The target is the esterase YdiI from Jeotgalicoccus.

Target sequence: MTNLIKLFGIEVVDLNTESATIRMEIDEKSHQPYGYVHGGMNAVLVETAASIGANHNLEGRVAMGLEVNVNHLRAKKTGTLIAKATKVHLGRSTAVYSVDIFDEQNKHIAAGRCTMQIIEMK

Starting nanobody, numbered sequentially along the chain: QVQLQESGGGLVQPGGSLRLSCAASGDTDNILIVGWYRQAPGHQRELVAVKLNERTTKYTESVKGRFTISRDNARKMVYLQMNSLKPEDTAVYYCNARALILLGGSIPLLSYWGQGTQVTVSS

Predicted structure:
């Protein structure tokens, strides 16, 4: 069974206590009807990068998305999207990550934030 | 859930080699990141090697050039080839897998650990 991460070829390319970086090659699956990357793909990348970053720092607990905010700054048709989630807050019950998306030419594609709730795993 | 079981540890002379194996079972299809960690007595668990994707692997500095992490998805196995072993490599080695799970509308990447296998390099 496939999933969104596998279907769109999303890869983790850097991961440490302060940040998570993911990459996606743009192809037809991510396009909206006029050939630009669908704005929703930016939101997917924001939540995915933030979730990976936050959960990297947790054991026995999980950070789950509550809110995703995205400002779409530049349209893109082809190439690569690179999302970097950087820790803003990692507390007892909440995590907040700031996420910036760039392309392969380092143009700023989107700016976002993801707020997550931290809960115990059973 | 994912279960991990390490094997291949043991006693080895300095300069020798060992290959650690980690068998993954359960919900293995969503494992994205695999790694090896180690813990020596009196120390915190530390990263040894992590494979972030098919092309990107990171190693702690003290093992670069000597250790190689690899993954066989078809066999659901993770390996750590350890060459040129030194007494300071003595530790319990733990397999780690980070797998996607679905909780509500979120897709967290959770960490799963094996029980560990002892590696002892006698001088």
């Amino acid at each position: 069974m496939t999933n969104l991460i596998k279907l769109f070829g999303i890869e983790v390319v850097d991961l440490n206590t302060e940040s998570a970086t993911i990459r996606m090659e743009i192809d037809e699956k991510s396009h909206q009807p006029y050939g630009y990357v669908h704005g929703g793909m930016n939101a997917v990348l924001v939540e995915t990068a933030a979730s990976i970053g936050a959960n990297h720092n947790l054991e026995g607990r999980v950070a789950m998305g509550l809110e995703v905010n995205v400002n779409h700054l530049r349209a893109k048709k082809t190439g690569t999207l690179i999302a970097k989630a950087t820790k803003v807050h990692l507390g007892r019950s909440t995590a907040v990550y700031s996420v910036d998306i760039f392309d392969e030419q380092n143009k700023h594609i989107a700016a976002g934030r993801c707020t997550m709730q931290i809960i115990e795993m059973k | 859930q994912v279960q991990l079981q390490e094997s291949g540890g043991g006693l080895v002379q300095p300069g020798g080699s060992l290959r650690l194996s980690c068998a993954a079972s359960g919900d293995t299809d969503n494992i994205l990141i695999v790694g090896w960690y180690r813990q020596a007595p009196g120390h915190q668990r530390e990263l040894v090697a992590v494979k972030l994707n098919e092309r990107t692997t990171k190693y702690t500095e003290s093992v670069k050039g000597r250790f190689t992490i690899s993954r066989d998805n078809a066999r659901k196995m993770v390996y750590l080839q350890m060459n040129s072993l030194k007494p300071e490599d003595t530790a319990v080695y733990y397999c780690n897998a980070r797998a996607l799970i679905l909780l509500g509308g979120s897709i967290p990447l959770l960490s799963y650990w094996g029980q560990g296998t002892q590696v002892t390099v006698s001088s």

All structures and binding effects described here were predicted, and none was measured.

The first design, L52S+N53R+R55S, was far less likely to bind, by the model, than the starting nanobody, which served as the reference. All three mutations lay in CDR2, beside a strand of the target. The binder's Leu52 had rested along target residues Val12 to Leu15, Asn53 had hydrogen-bonded to the backbone of target Val12, and Arg55 had formed a salt bridge with target Glu11. The variant could not be placed reliably, perhaps because it gave up a hydrophobic anchor and a charge pair together.

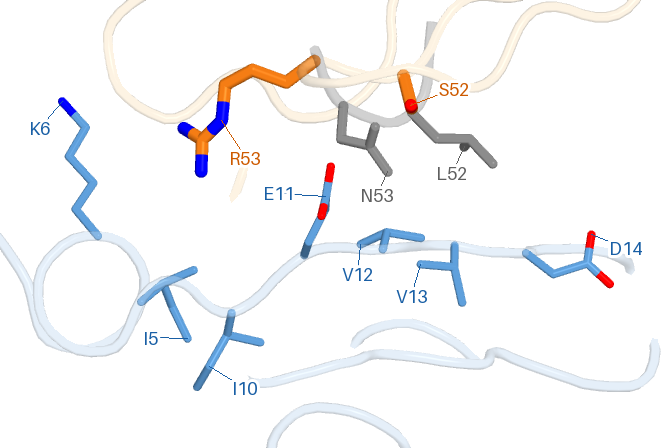
L52S and N53R near target Glu11, Val12, Val13 and Asp14, with old side chains in gray, new ones in orange and target residues in blue. Each close-up shows one of several predicted models, with close polar atoms joined by dashes; the discussion ignores those that don't recur across predictions.

R98I+L103I+S106T, in CDR3, weakened the modelled interaction. In the reference, Arg98 donated a hydrogen bond to the target's His56, while Leu103 and Ser106 lay against target Met64, the serine also bonding to the backbone of target Gly65. Isoleucine cannot replace arginine as a donor, and branching close to the backbone may have fitted poorly at the other two sites. No dependable pose emerged to test either idea.

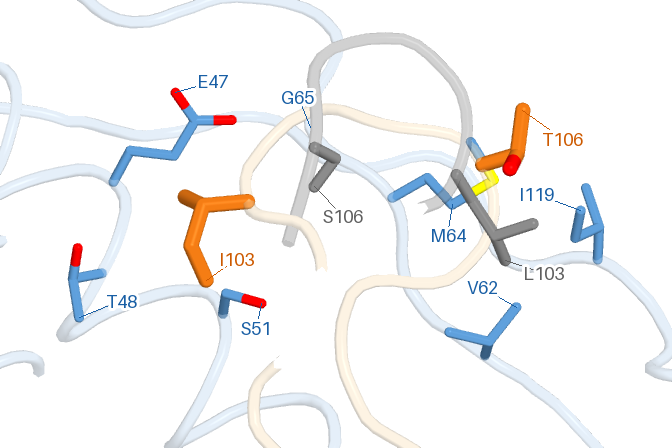
S106T and L103I, laid onto the earlier design's pose, near target Val62, Met64, Gly65 and Ile119.

N53R+I107F+P108R was predicted to be severely damaging, and its position on the target was uncertain. Besides altering Asn53 again, it replaced Ile107, whose backbone had bonded to target Ser51, and Pro108, which had sat against target Val62. Exchanging a rigid, nonpolar ring for a long, charged chain may have both loosened CDR3 and spoiled a hydrophobic contact.

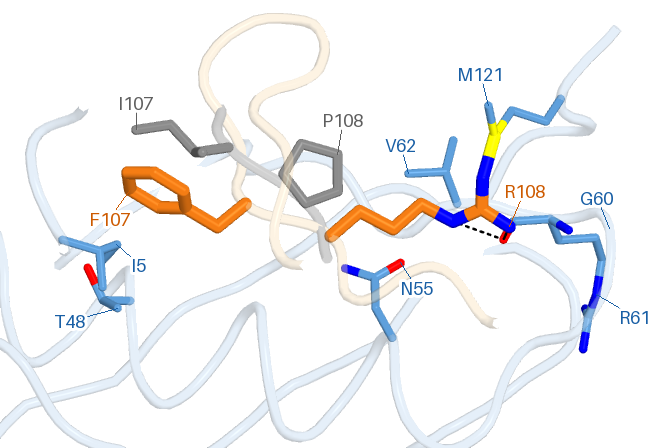
P108R and I107F near target Ile5, Asn55, Val62 and Met121.

With L52K+L100Y+I107V, the modelled interaction became much weaker. Lysine put a charge where the binder's Leu52 had covered the target strand, and tyrosine enlarged a side chain that had met target Ile5. No convincing complex formed, but this second setback involving binder position 52 suggested that the strand favored leucine.

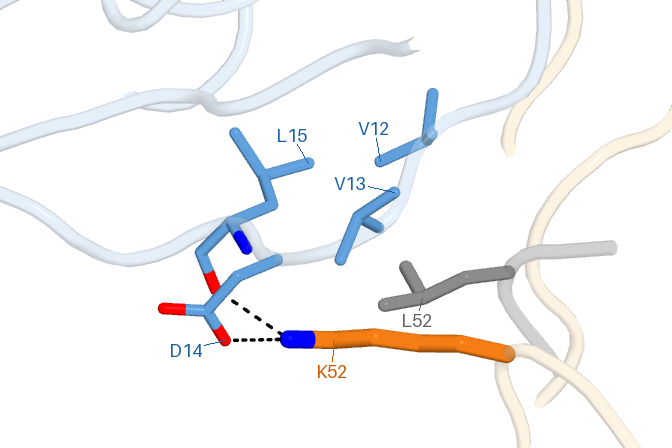
L52K beside target Val12, Val13, Asp14 and Leu15.

The design D29Q+I33W+I107Q was less likely to bind, by the model. In CDR1, Asp29 had reached target Lys6 through a backbone hydrogen bond, and Ile33 had leaned on target Val12. Tryptophan may have been too large there, and glutamine made binder position 107 more polar, although the unresolved binding mode left the cause open.

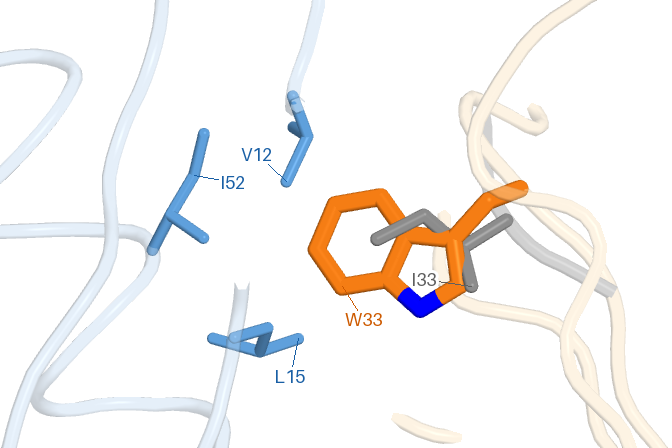
I33W near target Val12, Leu15 and Ile52.

L103Q+L109F+L110G was predicted to be tolerated, with no clear gain or loss. The binder's Gln103 left target Met64 to lie against Met121 and Lys122, hydrogen-bonding to the backbone of target Glu120 and Lys122. Phe109 kept the leucine's contact with target Ile52 and extended it to target Asn55. Against this, Gly110 surrendered the contacts with target Val62 and Met121, and the binder's Ser106 slipped off Met64. New contacts apparently offset lost ones, and the reference was unchanged.

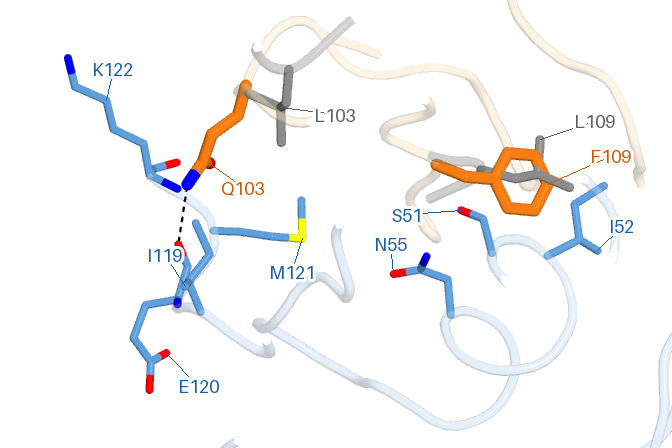
L103Q and L109F, with the old binder laid onto the new pose, near target Ile52, Asn55, Glu120, Met121 and Lys122.

For I33V+G104L+G105N, the prediction was a weaker interaction. Valine shortened the binder side chain facing target Val12, while the two CDR3 glycines had only grazed target Met64 and Glu47. Reduced reach or a less pliable loop could have been responsible, but the model offered no trustworthy arrangement to distinguish them.

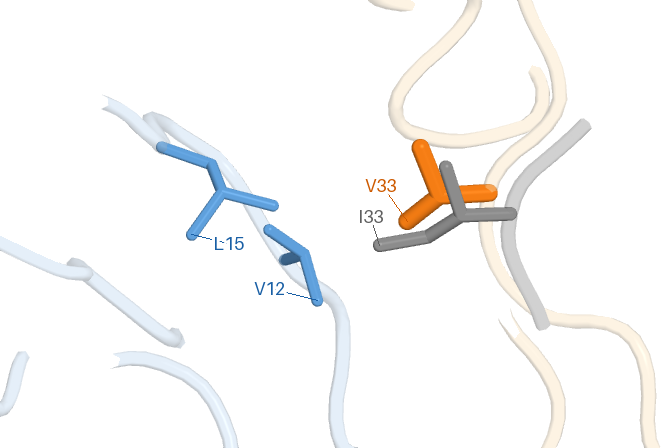
I33V near target Val12 and Leu15.

T56F+R98K+I101K left the modelled interaction essentially unchanged. The binder's Phe56 settled against target Val13, which threonine had scarcely reached. Lys98 preserved the hydrogen bond to target His56 and added contact with target Leu15, and Lys101 still met target Met121, presumably through its hydrocarbon stem. The backbone bond from the binder's Ile107 to target Ser51 disappeared. These mutations were not carried forward.

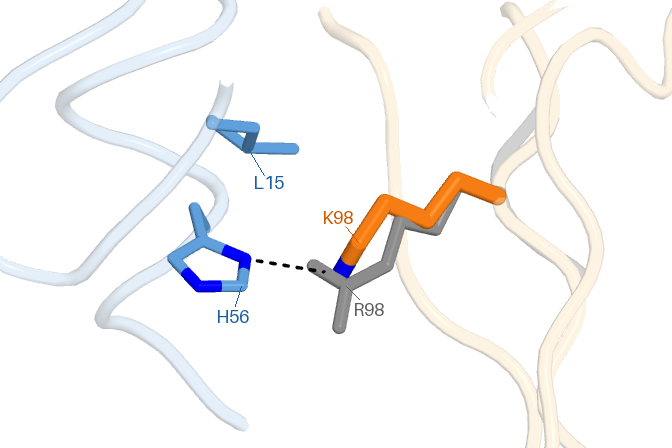
R98K beside target Leu15 and His56.

The model made R55G+I107L+L109Y far less likely to bind and found no settled pose for it. Glycine removed the binder's salt bridge to target Glu11, as serine had earlier, again alongside a large decline. Tyrosine also brought a hydroxyl to the binder position facing the nonpolar target Ile52, so the missing charge could not take all the blame.

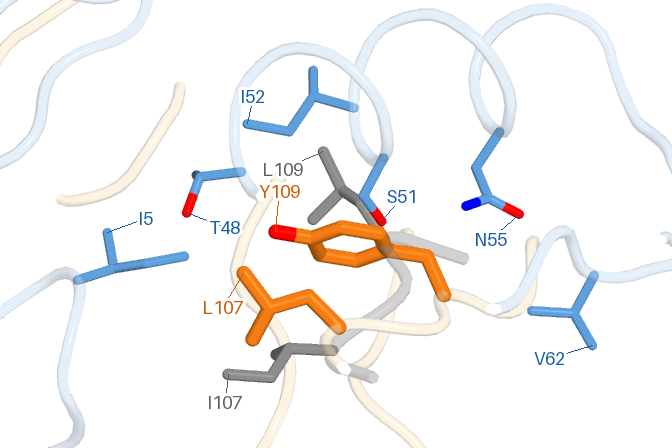
L109Y and I107L near target Ile5, Ser51, Ile52 and Asn55.

L52V+T56D+L100I was also predicted to be strongly damaging. Valine retained the hydrophobic character of the binder's Leu52 but not its length, which may matter for spanning the target strand. Aspartate placed a negative charge by target Val13, on a strand already bearing Glu11 and Asp14, and isoleucine reshaped the contact with target Ile5. Without a reliable complex, these explanations remained inferences.

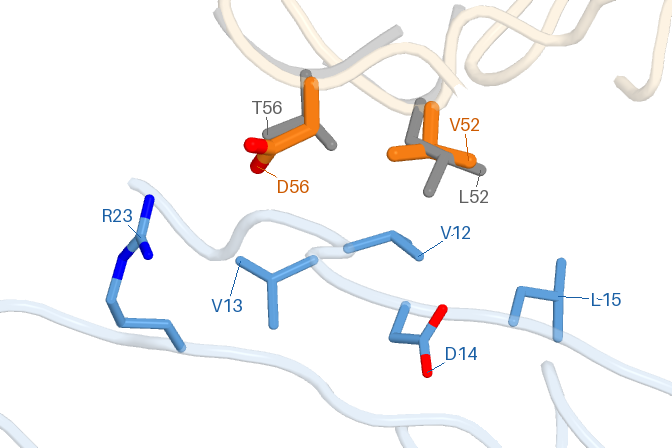
L52V and T56D near target Val12, Val13, Asp14, Leu15 and Arg23.

The modelled interaction weakened with K58R+R98Q+L109Y, and the binding mode was again unclear. Arginine could in principle have maintained the salt bridge from the binder's Lys58 to target Asp14. Glutamine, however, shortened and neutralized the partner of target His56, and tyrosine again faced target Ile52. Of the replacements at binder position 98, only the positively charged lysine had appeared in a tolerated design.

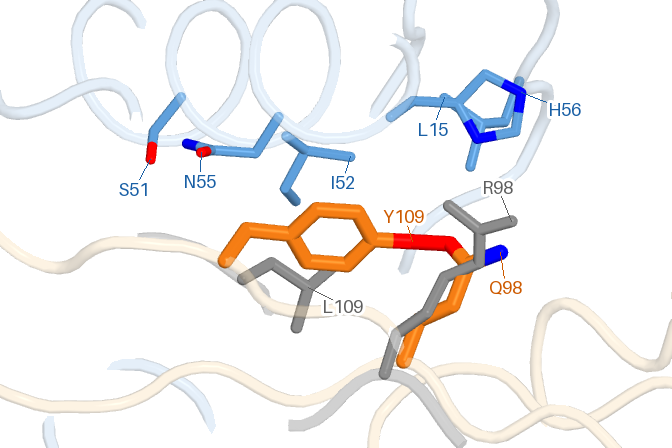
L109Y and R98Q near target Leu15, Ile52, Asn55 and His56.

L32E+G105V+L109V was much less likely to bind, by the model. The binder's Leu32 had only brushed target Ile5, and Gly105 had little contact, so their old interactions did little to explain why no firm pose was found. Glutamate may have been unwelcome in nonpolar surroundings, and Val109 may have fallen short of target Ile52.

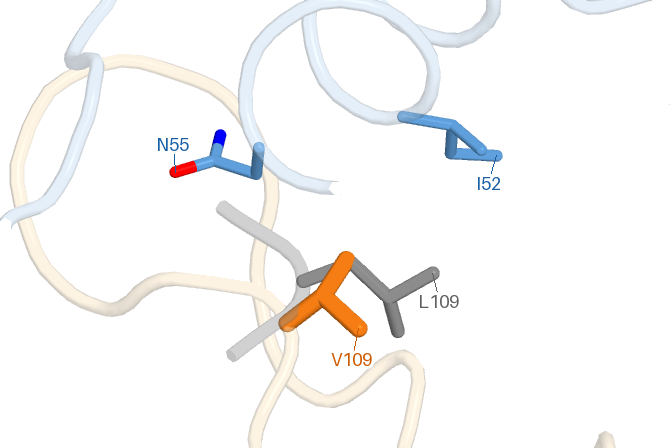
L109V near target Ile52 and Asn55.

L32K+I107T+L109Y greatly weakened the modelled interaction and left the nanobody's placement in doubt. Both charges at binder position 32 had now accompanied large losses, consistent with a preference for a nonpolar residue near target Ile5. Every design containing Tyr109 had also declined, whereas the one with Phe109 had not. That hinted at a cost for the hydroxyl beside target Ile52, though it was never tested alone.

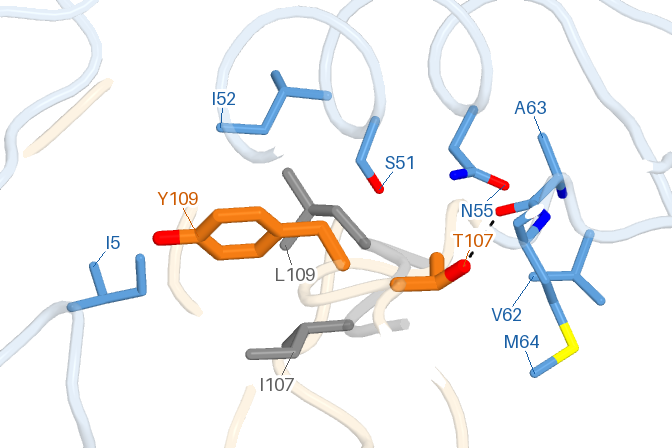
L109Y and I107T near target Ile5, Ser51, Ile52 and Asn55.

N53S+G105Q+I107Y was predicted to be advantageous and became the reference. The binder's Ser53 stayed against target Glu11 but lacked the bond to the Val12 backbone. Gln105 found no lasting partner, and Tyr107 made only slight contact with target Ser51, without the earlier backbone bond. Elsewhere, the binder's Thr56 gained contact with target Val13, while Ile101 lost target Met121. These contacts did not readily explain the improvement.

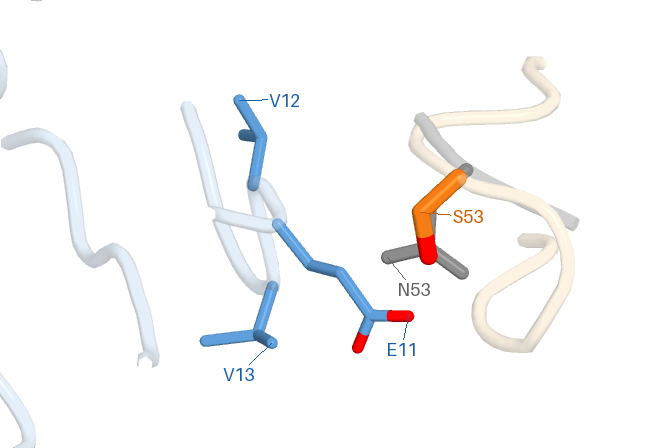
N53S beside target Glu11, Val12 and Val13.

Added to this new reference, I33L+T56Y+S106G made the modelled interaction much stronger, and all three mutations were kept. The binder's Tyr56 spread across target Glu11, Val13 and Arg23 and hydrogen-bonded to Arg23, where threonine had met only Val13. A broad ring with a polar tip plausibly suited this mixed surface better than phenylalanine or aspartate, although no design isolated it. Leu33 only skimmed target Val12 and Leu15, and Gly106 gave up the serine's hold on target Met64 and Gly65.

Other contacts shifted too. The binder's Ser53 and Lys58 gained hydrogen bonds to the backbone of target Val12 and Leu15, respectively, and Leu32 moved from target Ile5 to Ile52. The earlier bonds from binder Asn30 to target Asn3 and from binder Arg98 to target His56 were lost.

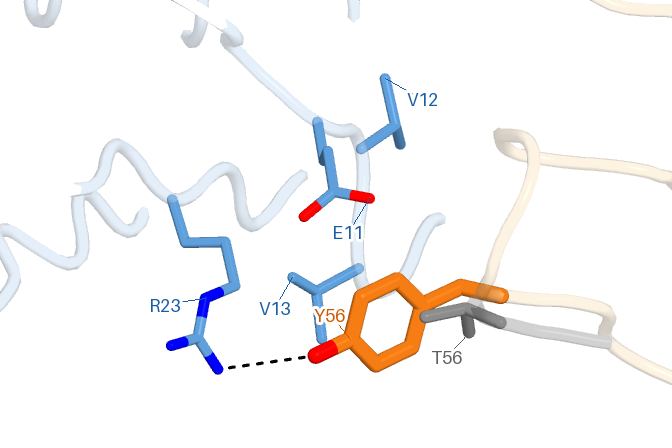
T56Y beside target Glu11, Val12, Val13 and Arg23.

This design, I33L+N53S+T56Y+G105Q+S106G+I107Y, was the best overall. It was far more likely to bind than the start, by the model, although confidence in its interface was only moderate.

Final sequence: QVQLQESGGGLVQPGGSLRLSCAASGDTDNILLVGWYRQAPGHQRELVAVKLSERYTKYTESVKGRFTISRDNARKMVYLQMNSLKPEDTAVYYCNARALILLGQGYPLLSYWGQGTQVTVSS

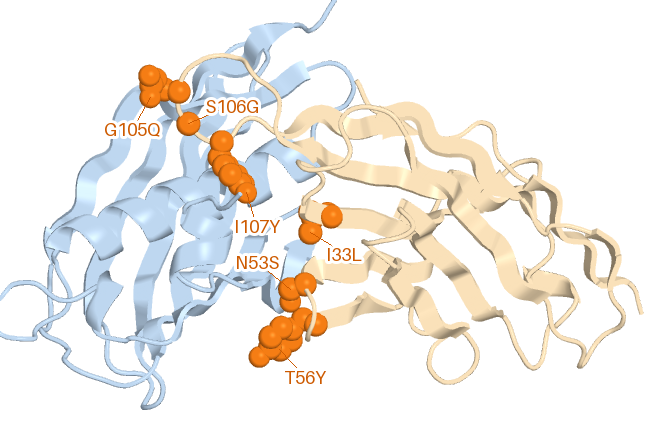
The whole final complex, with the target in pale blue, the binder in pale orange and side chains that differ from the start as orange spheres.

The predictions favored a CDR2 matched to the target strand from Glu11 to Leu15. That meant leucine at binder position 52, a small polar residue at 53, tyrosine at 56 reaching target Arg23, and positive charges at 55 and 58 opposite target Glu11 and Asp14.

They also favored a largely hydrophobic CDR3. In the final model, the binder's Ile101, Leu103, Pro108 and Leu110 covered the target patch formed by Val62, Met64, Ile119 and Met121, although substitutions at 101, 103 and 110 had been tolerated. Tyr107, Leu109 and CDR1's Leu32 gathered around target Ile52, with the tyrosine also reaching target Ile5. At the polar edge, the binder's Arg98 bonded to the backbone of target Asn55, His56 and Leu58 and paired with target Glu59, which also accepted hydrogen bonds from binder Ser111 and Trp113.

The predictions argued against replacing the binder's Leu52, Leu100 or Pro108, removing the charge at 55 or 98, introducing one at 32, or placing arginine at 53, aspartate at 56, or tyrosine or valine at 109. Because every mutation was made in combination, these preferences were tendencies rather than established effects of single residues.